# Side-chain substitutions in a minibinder modelled against an ester cyclase

The starting design was an 80-residue minibinder with an N-terminal loop leading into its first helix, and the models could not place it reliably on its target, an ester cyclase from Actinomycetota (possibly a single domain of that protein). Nothing described here was made or assayed; all structures and binding effects are predictions.

Target sequence: MPTNAEIITRFEHAFRAGDATVIDELCDPGLVDHTAPPGSPSTLAGFKDKATTFAHAFPDLVEDLQDIVADGDMVTTRWLITGTLRHTLMGIRAAGQTIRVDGMNFYRLRDGRITDTWTQFDAPALTSQLTIPQQPE

Starting design: SEVDFDFDALIPENFTESMLNEFIELMRNFKIVYGKEKLLKILEEFYEGLYKKMKESKDPEKFAKLMKKAAKFIEELKKE

Predicted starting complex, target first:
């Protein structure tokens, strides 16, 4: 049986790829996204929509998993994502902007399935990188 | 220096309150990065985009409600 850390490692790769099939496999149907904005869905369906929307905007998105800590039913990750904006995201036109964004996730699992998520990331850095076009390297 | 927004793409006929809420969160981060003055200019353009959609829409009451929420956010921002 995979460890909770192995499940989360596989999950984060699927999330960055926008792979809704793997997300459905690894997540409890009643998953709660605790960091969904007020008035937005906190459901698994809303969570998957965020994954597919972001992956579509950044088809070359790559996650570098910096740290992972598991204790009991809880797992935390510290990650770095990089990518290039290729499709309009939240009204911001794609002009080859590159991103490099740090973040952290917290997860609760039960019986090898993800039941709860919390995400915090460097939103000012993401906003800055998206809103000032830069030449790709 | 200018942010290049595509409000026609942001505000489709099926634009929802959830999508408005997510845009508002982006604007809060934009305020942190670029300050209130630049944000207000963007929001005025966004509001005009909503108004344009309301006039063209098969469901103008939906867009009128969304405009009311957007206006409330803009007014709160002006008071800060």
């Amino acid at each position: 049986m995979p460890t909770n850390a192995e499940i989360i490692t596989r999950f984060e790769h699927a999330f960055r790829a926008g792979d809704a099939t793997v997300i459905d496999e690894l997540c409890d149907p009643g998953l709660v996204d605790h960091t969904a904005p007020p008035g937005s869905p906190s459901t698994l369906a809303g969570f998957k929509d965020k994954a597919t929307t972001f992956a579509h905007a950044f088809p070359d998105l790559v996650e570098d998993l910096q740290d992972i800590v598991a204790d009991g039913d809880m797992v935390t990750t510290r990650w770095l994502i990089t990518g290039t904006l290729r499709h309009t995201l939240m009204g911001i036109r794609a002009a080859g902007q590159t991103i490099r964004v740090d973040g952290m996730n917290f997860y609760r699992l039960r019986d090898g399935r993800i039941t709860d998520t919390w995400t915090q990331f460097d939103a000012p850095a993401l906003t800055s990188q998206l809103t000032i076009p830069q030449q790709p390297e | 220096s200018e942010v290049d927004f595509d409000f026609d793409a942001l505000i489709p006929e099926n634009f929802t309150e959830s999508m408005l809420n997510e845009f508002i969160e982006l604007m809060r981060n934009f305020k942190i990065v670029y300050g209130k003055e630049k944000l207000l200019k963007i929001l005025e353009e966004f509001y005009e985009g909503l108004y344009k959609k309301m006039k063209e829409s098969k469901d103008p009451e939906k867009f009128a409600k969304l405009m009311k929420k957007a206006a409330k956010f803009i007014e709160e921002l002006k008071k800060e």

Each mutant was built from the working design, the best sequence at that point, and compared with it.

## Phe23Tyr

Introduced into the binder's first helix, Phe23Tyr produced a predicted loss in binding. The substitution added a polar hydroxyl to the ring, but neither sequence had a dependable pose, so no contact could be blamed. Phe23 was retained.

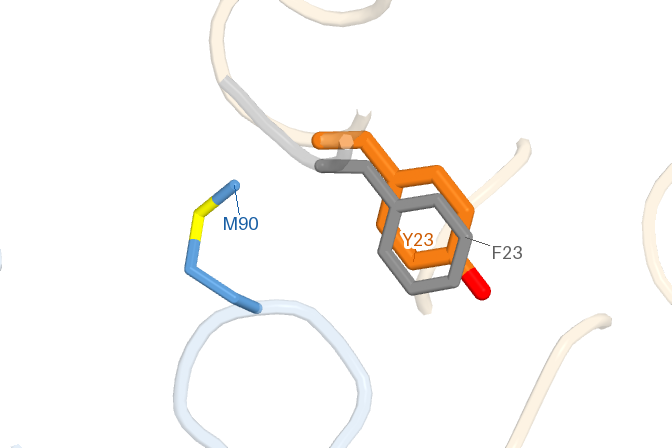
Phe23Tyr near target Met90, with the old side chain in gray, the new one in orange and the target's residues in blue. Here and below, any dashes link polar atoms that lie close in one sampled model; the text goes by what most predictions agree on, which may be fewer bonds.

## Leu10Ile

The sequence containing Leu10Ile was predicted to bind more loosely and was discarded. This loop residue remained hydrophobic while its branch point moved closer to the backbone. With the binder's placement still uncertain, the cause was unclear.

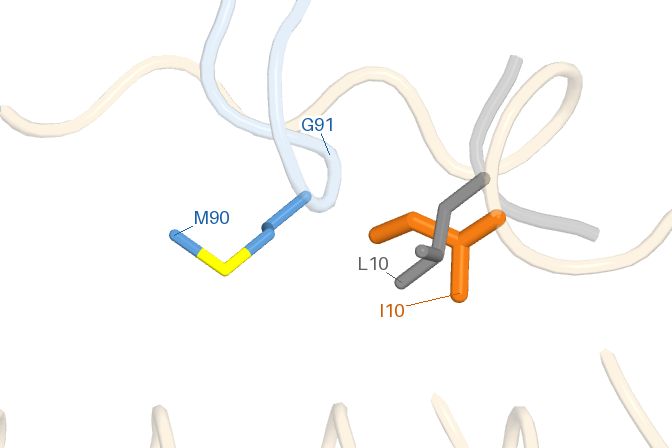
Leu10Ile with target Met90 and Gly91.

## Val3Ile

Engineered into the N-terminal loop, Val3Ile preserved predicted binding. One extra carbon neither helped noticeably nor settled the binder on the target, and Val3 stayed.

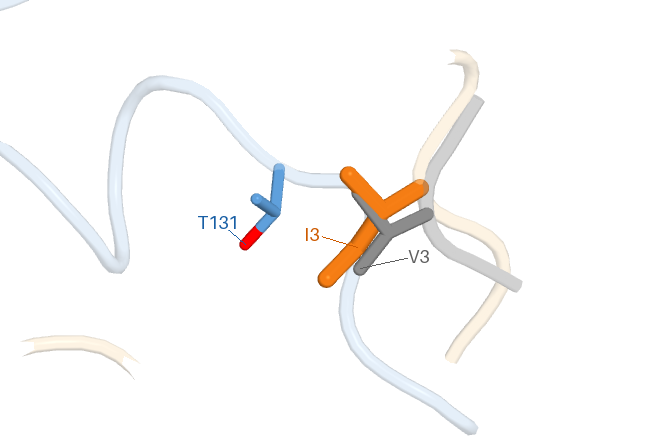
Val3Ile with target Thr131.

## Asp6Glu

Asp6Glu probably bound more loosely than the working design and was dropped. It kept the negative charge at this loop position on a longer, more flexible side chain. No reliable contacts were available to explain the loss.

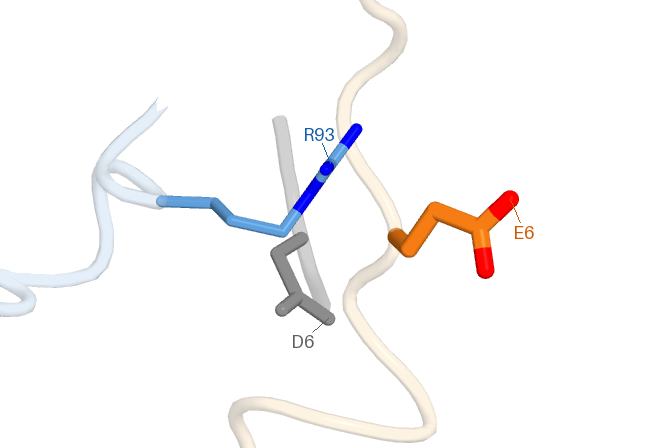
Asp6Glu with target Arg93, the old binder superimposed on the new pose.

## Phe23Leu

Placed in the first helix, Phe23Leu lowered computed binding and was rejected. The pose remained unresolved. Since a smaller aliphatic group and a hydroxylated ring had both fared worse, the position appeared to need more than hydrophobicity or an aromatic ring alone.

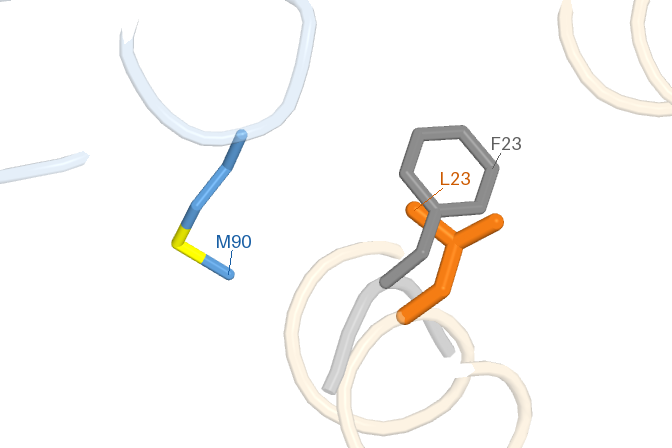
Phe23Leu with target Met90.

## Phe30Thr

The mutant carrying Phe30Thr was expected to bind less tightly, so Phe30 remained. Threonine offers far less nonpolar surface and is a poorer helix former. Either property could have mattered in the first helix, but neither design docked clearly enough to tell.

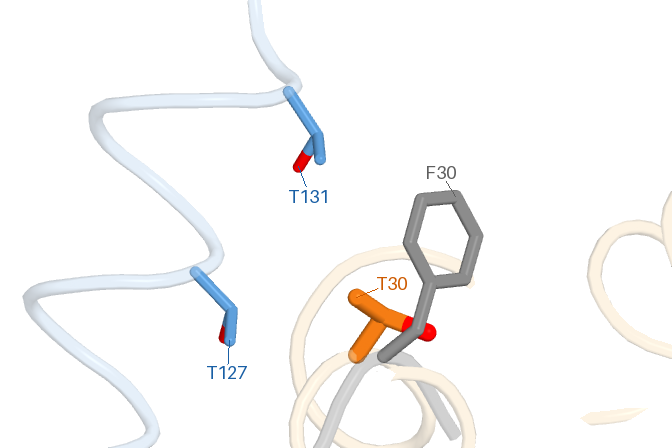
Phe30Thr with target Thr127 and Thr131.

## Asp4Tyr

Built into the loop, Asp4Tyr left modelled binding about the same. Exchanging a small acid for a large neutral ring did not establish a definite pose, and the substitution was not kept.

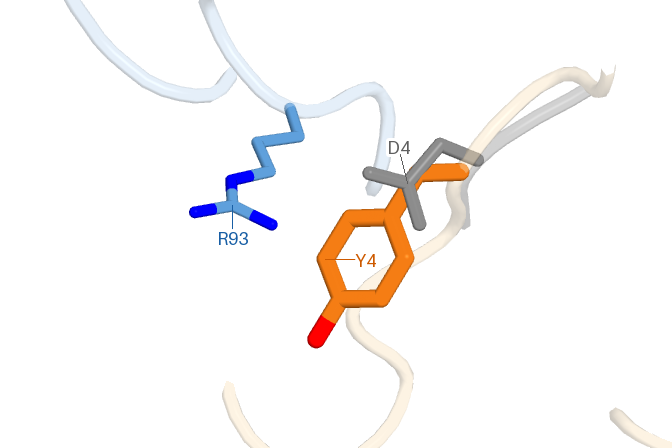
Asp4Tyr with target Arg93.

## Asp4Glu

Asp4Glu was probably indistinguishable in binding from the working design. This mutant did adopt a defined pose: Glu4 rested against target Arg93 and Ile132, and formed both a salt bridge and a backbone-to-backbone hydrogen bond with Arg93. An acid suits that positively charged neighbor, yet the contacts brought no overall advantage, and Asp4 was retained.

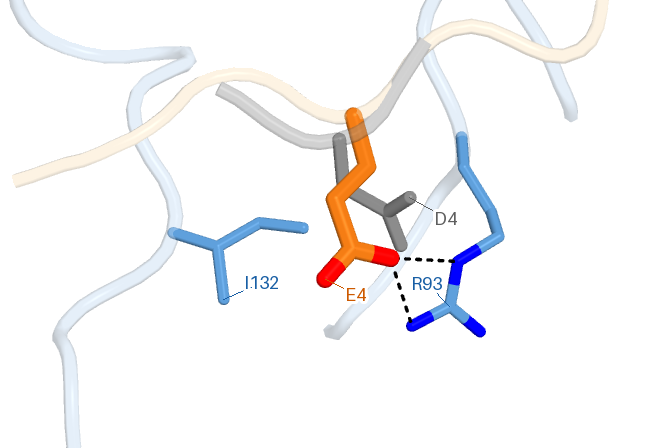
Asp4Glu with target Arg93 and Ile132.

## Glu25Asn

Introduced into the first helix, Glu25Asn produced a predicted gain in binding and was carried forward. Where the parent had no settled position, the mutant docked with Asn25 against Pro37 in a target loop. That proline- and glycine-rich stretch offers backbone carbonyls, which a short neutral amide can probably approach more comfortably than a carboxylate can.

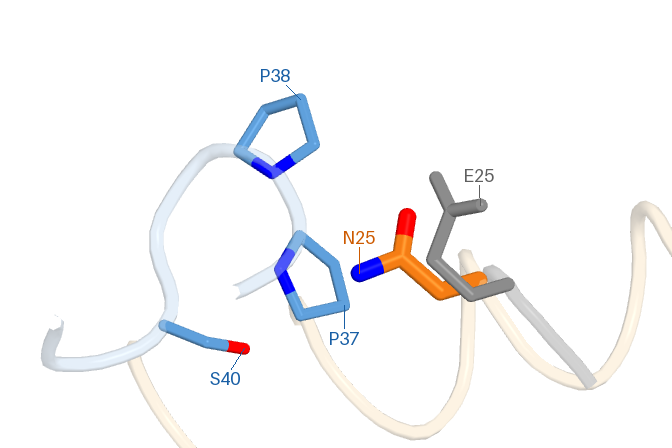
Glu25Asn with target Pro37, Pro38 and Ser40.

## Leu26Phe

The sequence containing Leu26Phe bound more tightly in the models and became the working design. From the first helix, Leu26 had lain against target Met90 and Ile92; Phe26 kept both and also reached Leu130. The larger ring plausibly filled this hydrophobic patch more completely. Elsewhere, binder Phe30 came to rest on target Thr131 and binder Tyr34 hydrogen-bonded to it, while binder Glu2 lost its backbone hydrogen bond with target Ile132.

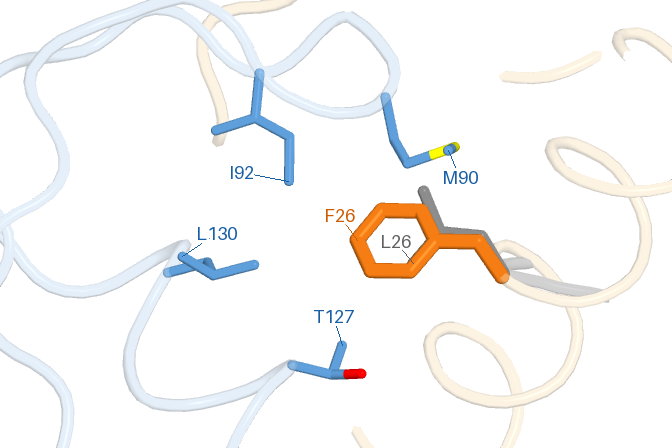
Leu26Phe with target Met90, Ile92, Thr127 and Leu130.

## Leu10Phe + Lys38Glu

Engineered in together, Leu10Phe + Lys38Glu tightened predicted binding, and both were carried forward. In the loop, Phe10 covered target Met90 and Gly91 as leucine had, and binder Phe7 gained a contact with Gly91. A flat ring can lie close to the backbone that a glycine leaves exposed. Position 38, in the second helix, had no persistent contact with the target before or after its charge reversal. Neither substitution was tried alone, so the gain could be credited only to the pair.

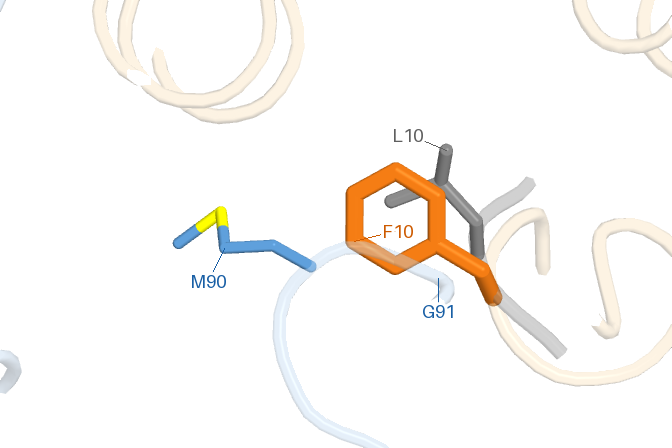
Leu10Phe with target Met90 and Gly91.

## Ser1Asp

Ser1Asp probably bound about as well as the working design and was not adopted. At the tip of the loop, Ser1 had only grazed target Pro133, whereas Asp1 leaned on Thr131. Binder Glu2 recovered its backbone hydrogen bond with target Ile132, but binder Phe30 and Tyr34 lost their packing and hydrogen bond, respectively, with Thr131. The gains and losses may have cancelled.

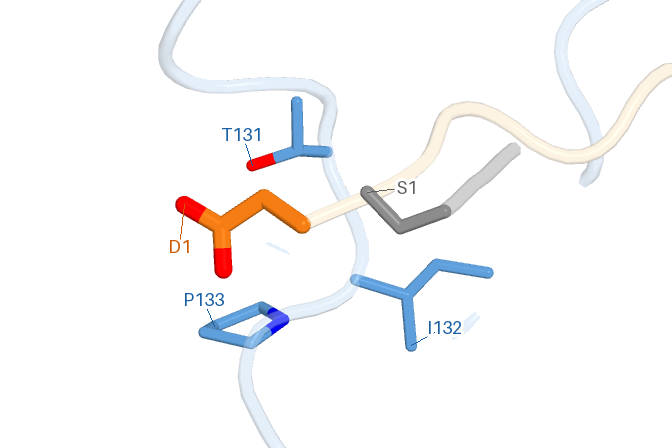
Ser1Asp with target Thr131, Ile132 and Pro133, the old binder superimposed on the new pose.

## Phe5Gln

Introduced into the loop, Phe5Gln produced a large loss in predicted binding and was rejected. Phe5 had been seated on target Gly91 and Ile92, and with glutamine the binder could no longer be placed with confidence. A flexible polar side chain is a poor substitute for a ring on this nonpolar surface, and the result suggested that Phe5 anchored the loop.

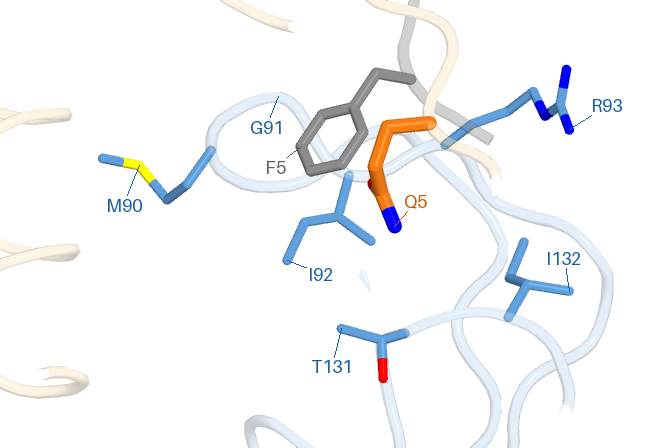
Phe5Gln with target Met90, Gly91, Ile92, Arg93, Thr131 and Ile132.

## Glu22Lys

The mutant with Glu22Lys was computed to bind more weakly and was discarded. Glu22, in the first helix, had made only glancing contact with target Ser40, Pro41, Lys50 and Met90. Lys22 lay against Ser40 and formed a salt bridge with Asp49, so the new contacts did not explain the loss. One possibility is that the nearby target Lys50 favored an acid over another positive charge.

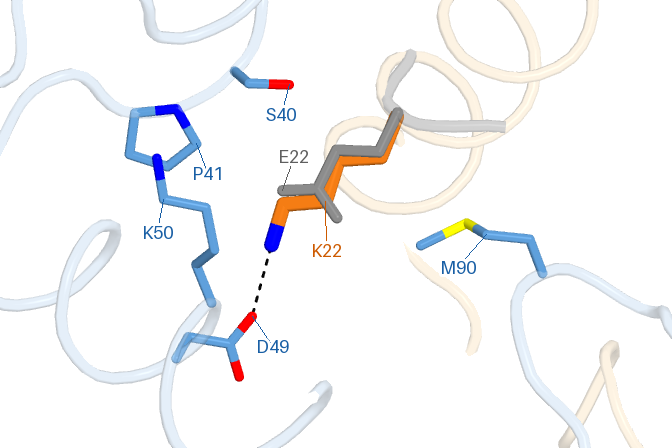
Glu22Lys with target Ser40, Pro41, Asp49, Lys50 and Met90.

## Phe23Trp

Engineered into the working design, Phe23Trp left expected binding essentially unchanged. Trp23 rested on target Met90, as Phe23 had, and added a hydrogen bond to its backbone. Binder Glu22 gained contact with target Ser40, while binder Phe7 lost contact with Gly91. The bulkier ring was evidently tolerated without net benefit, and Phe23 stayed.

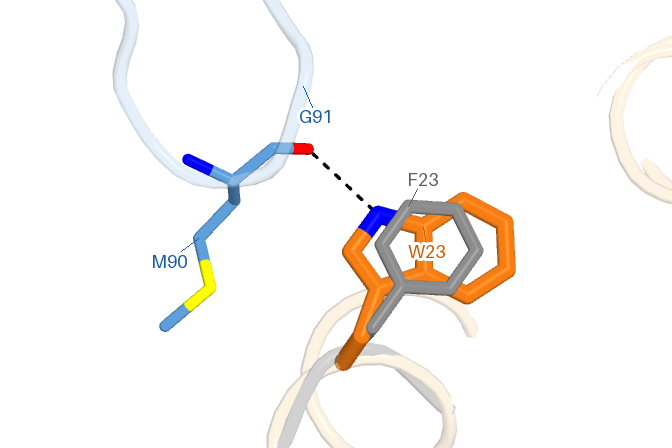
Phe23Trp with target Met90 and Gly91.

## Phe7His + Asn21Ile

Phe7His + Asn21Ile probably bound far more loosely than the working design, and neither substitution was kept. In the loop, Phe7 had covered target Gly91, whereas the smaller, more polar His7 made no lasting contact. In the first helix, Ile21 still touched target Gly39 but lacked the amide with which Asn21 had hydrogen-bonded to that residue's backbone. Each substitution removed an interaction, and their shares of the loss could not be separated.

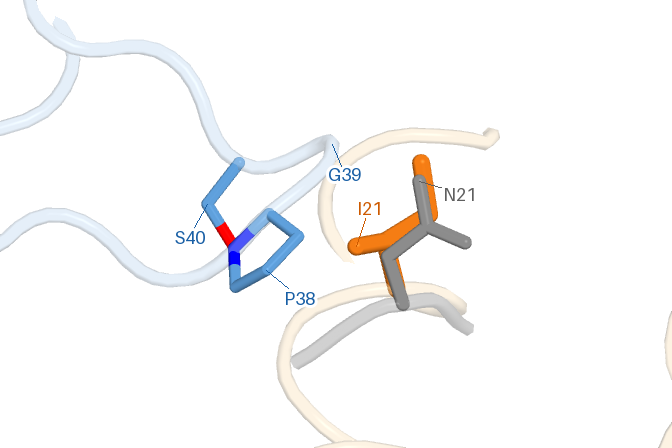
Asn21Ile with target Pro38, Gly39 and Ser40.

## Tyr34His

Introduced into the first helix, Tyr34His produced a gain in computed binding and was carried forward. His34 retained tyrosine's packing and hydrogen bond with target Thr131 and also reached Ile132, which binder Val33 now touched too. Binder Phe26 exchanged target Leu130 for Thr127, and binder Phe30 lost contact with Thr127. The shorter ring may have let this end of the helix settle closer to the target while still supplying a hydrogen-bonding group.

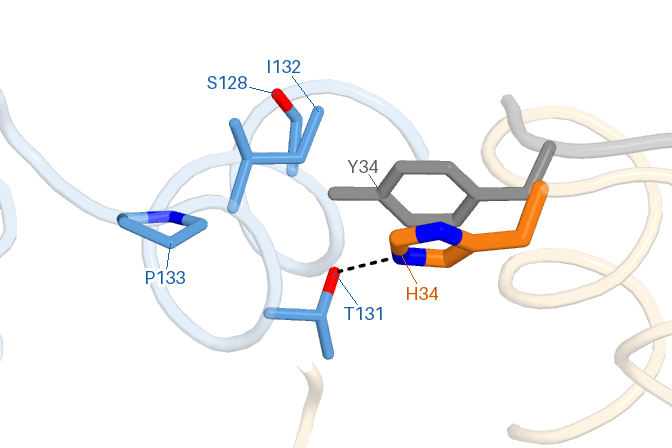
Tyr34His with target Ser128, Thr131, Ile132 and Pro133.

## Phe23Tyr, revisited

The sequence containing Phe23Tyr, now on a background with a defined pose, was again predicted to bind more loosely, and Phe23 was retained. Both rings rested on target Met90, so the contacts did not account for the difference. Tyrosine's hydroxyl may have lacked a partner there, whereas the polar group of the tolerated tryptophan had apparently found one in the target backbone.

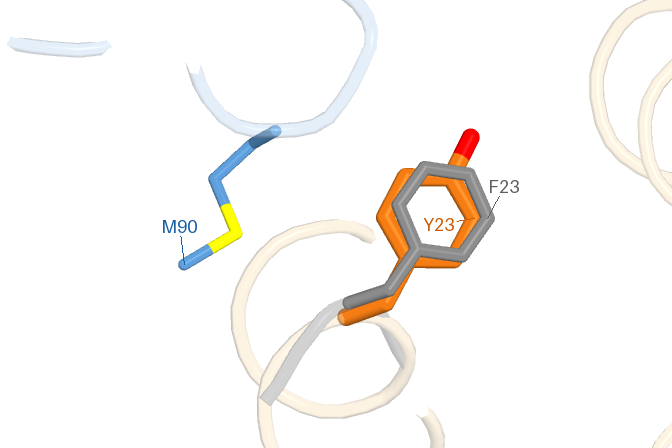
Phe23Tyr with target Met90.

## The resulting design

The best design overall combined Leu10Phe + Glu25Asn + Leu26Phe + Tyr34His + Lys38Glu. It was predicted to bind far better than the starting design, with a confidently modelled interface formed by the N-terminal loop and first helix.

Final design: SEVDFDFDAFIPENFTESMLNEFINFMRNFKIVHGKEELLKILEEFYEGLYKKMKESKDPEKFAKLMKKAAKFIEELKKE

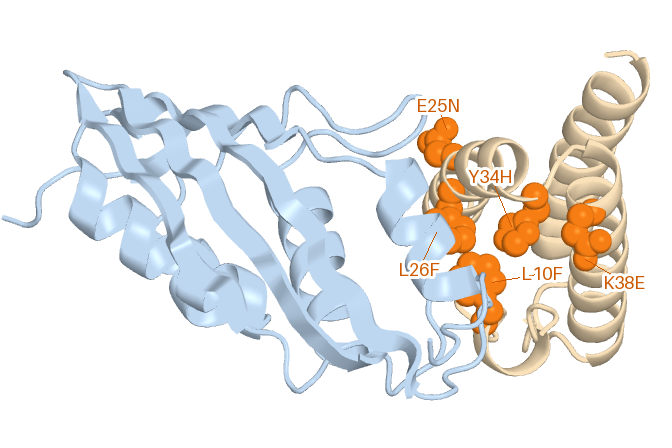
The final complex, with the target in pale blue, the binder in pale orange and the side chains that differ from the start as orange spheres.

## What the predictions favor at this target

The predictions favored aromatic cover over the target loop at Met90, Gly91 and Ile92, supplied by binder Phe5, Phe7, Phe10, Phe23 and Phe26. The evidence was clearest at positions 5 and 26; the support for Phe7 and Phe10 came mainly from paired substitutions. Position 23 accepted phenylalanine or tryptophan.

Beside this patch, binder Asp4 and Asp6 formed salt bridges with target Arg93 and backbone hydrogen bonds with Arg93 and Gly91, respectively. Aspartate was preferred to glutamate at position 6, while position 4 was permissive in the early mutants.

Against the target loop from Pro37 to Ser40, the models favored hydrogen-bonding side chains: binder Asn21 and Asn25 for the backbone of Gly39 and Pro38, and Glu22 for Ser40. Along the target's helical stretch from Ala123 to Thr131, binder Asn29, Phe30, Ile32 and Val33 provided packing, although only position 30 among these was varied. A compact polar ring at position 34 was favored for Thr131 and the adjoining Ile132.

The predictions argued against glutamine in place of Phe5, threonine at 30, isoleucine at 10, leucine or tyrosine at 23, a positive charge at 22, and giving up the Phe7 ring and Asn21 amide together. They also cautioned against judging a substitution by one new salt bridge or hydrogen bond, since Glu4, Lys22 and Trp23 each made one without improving predicted binding.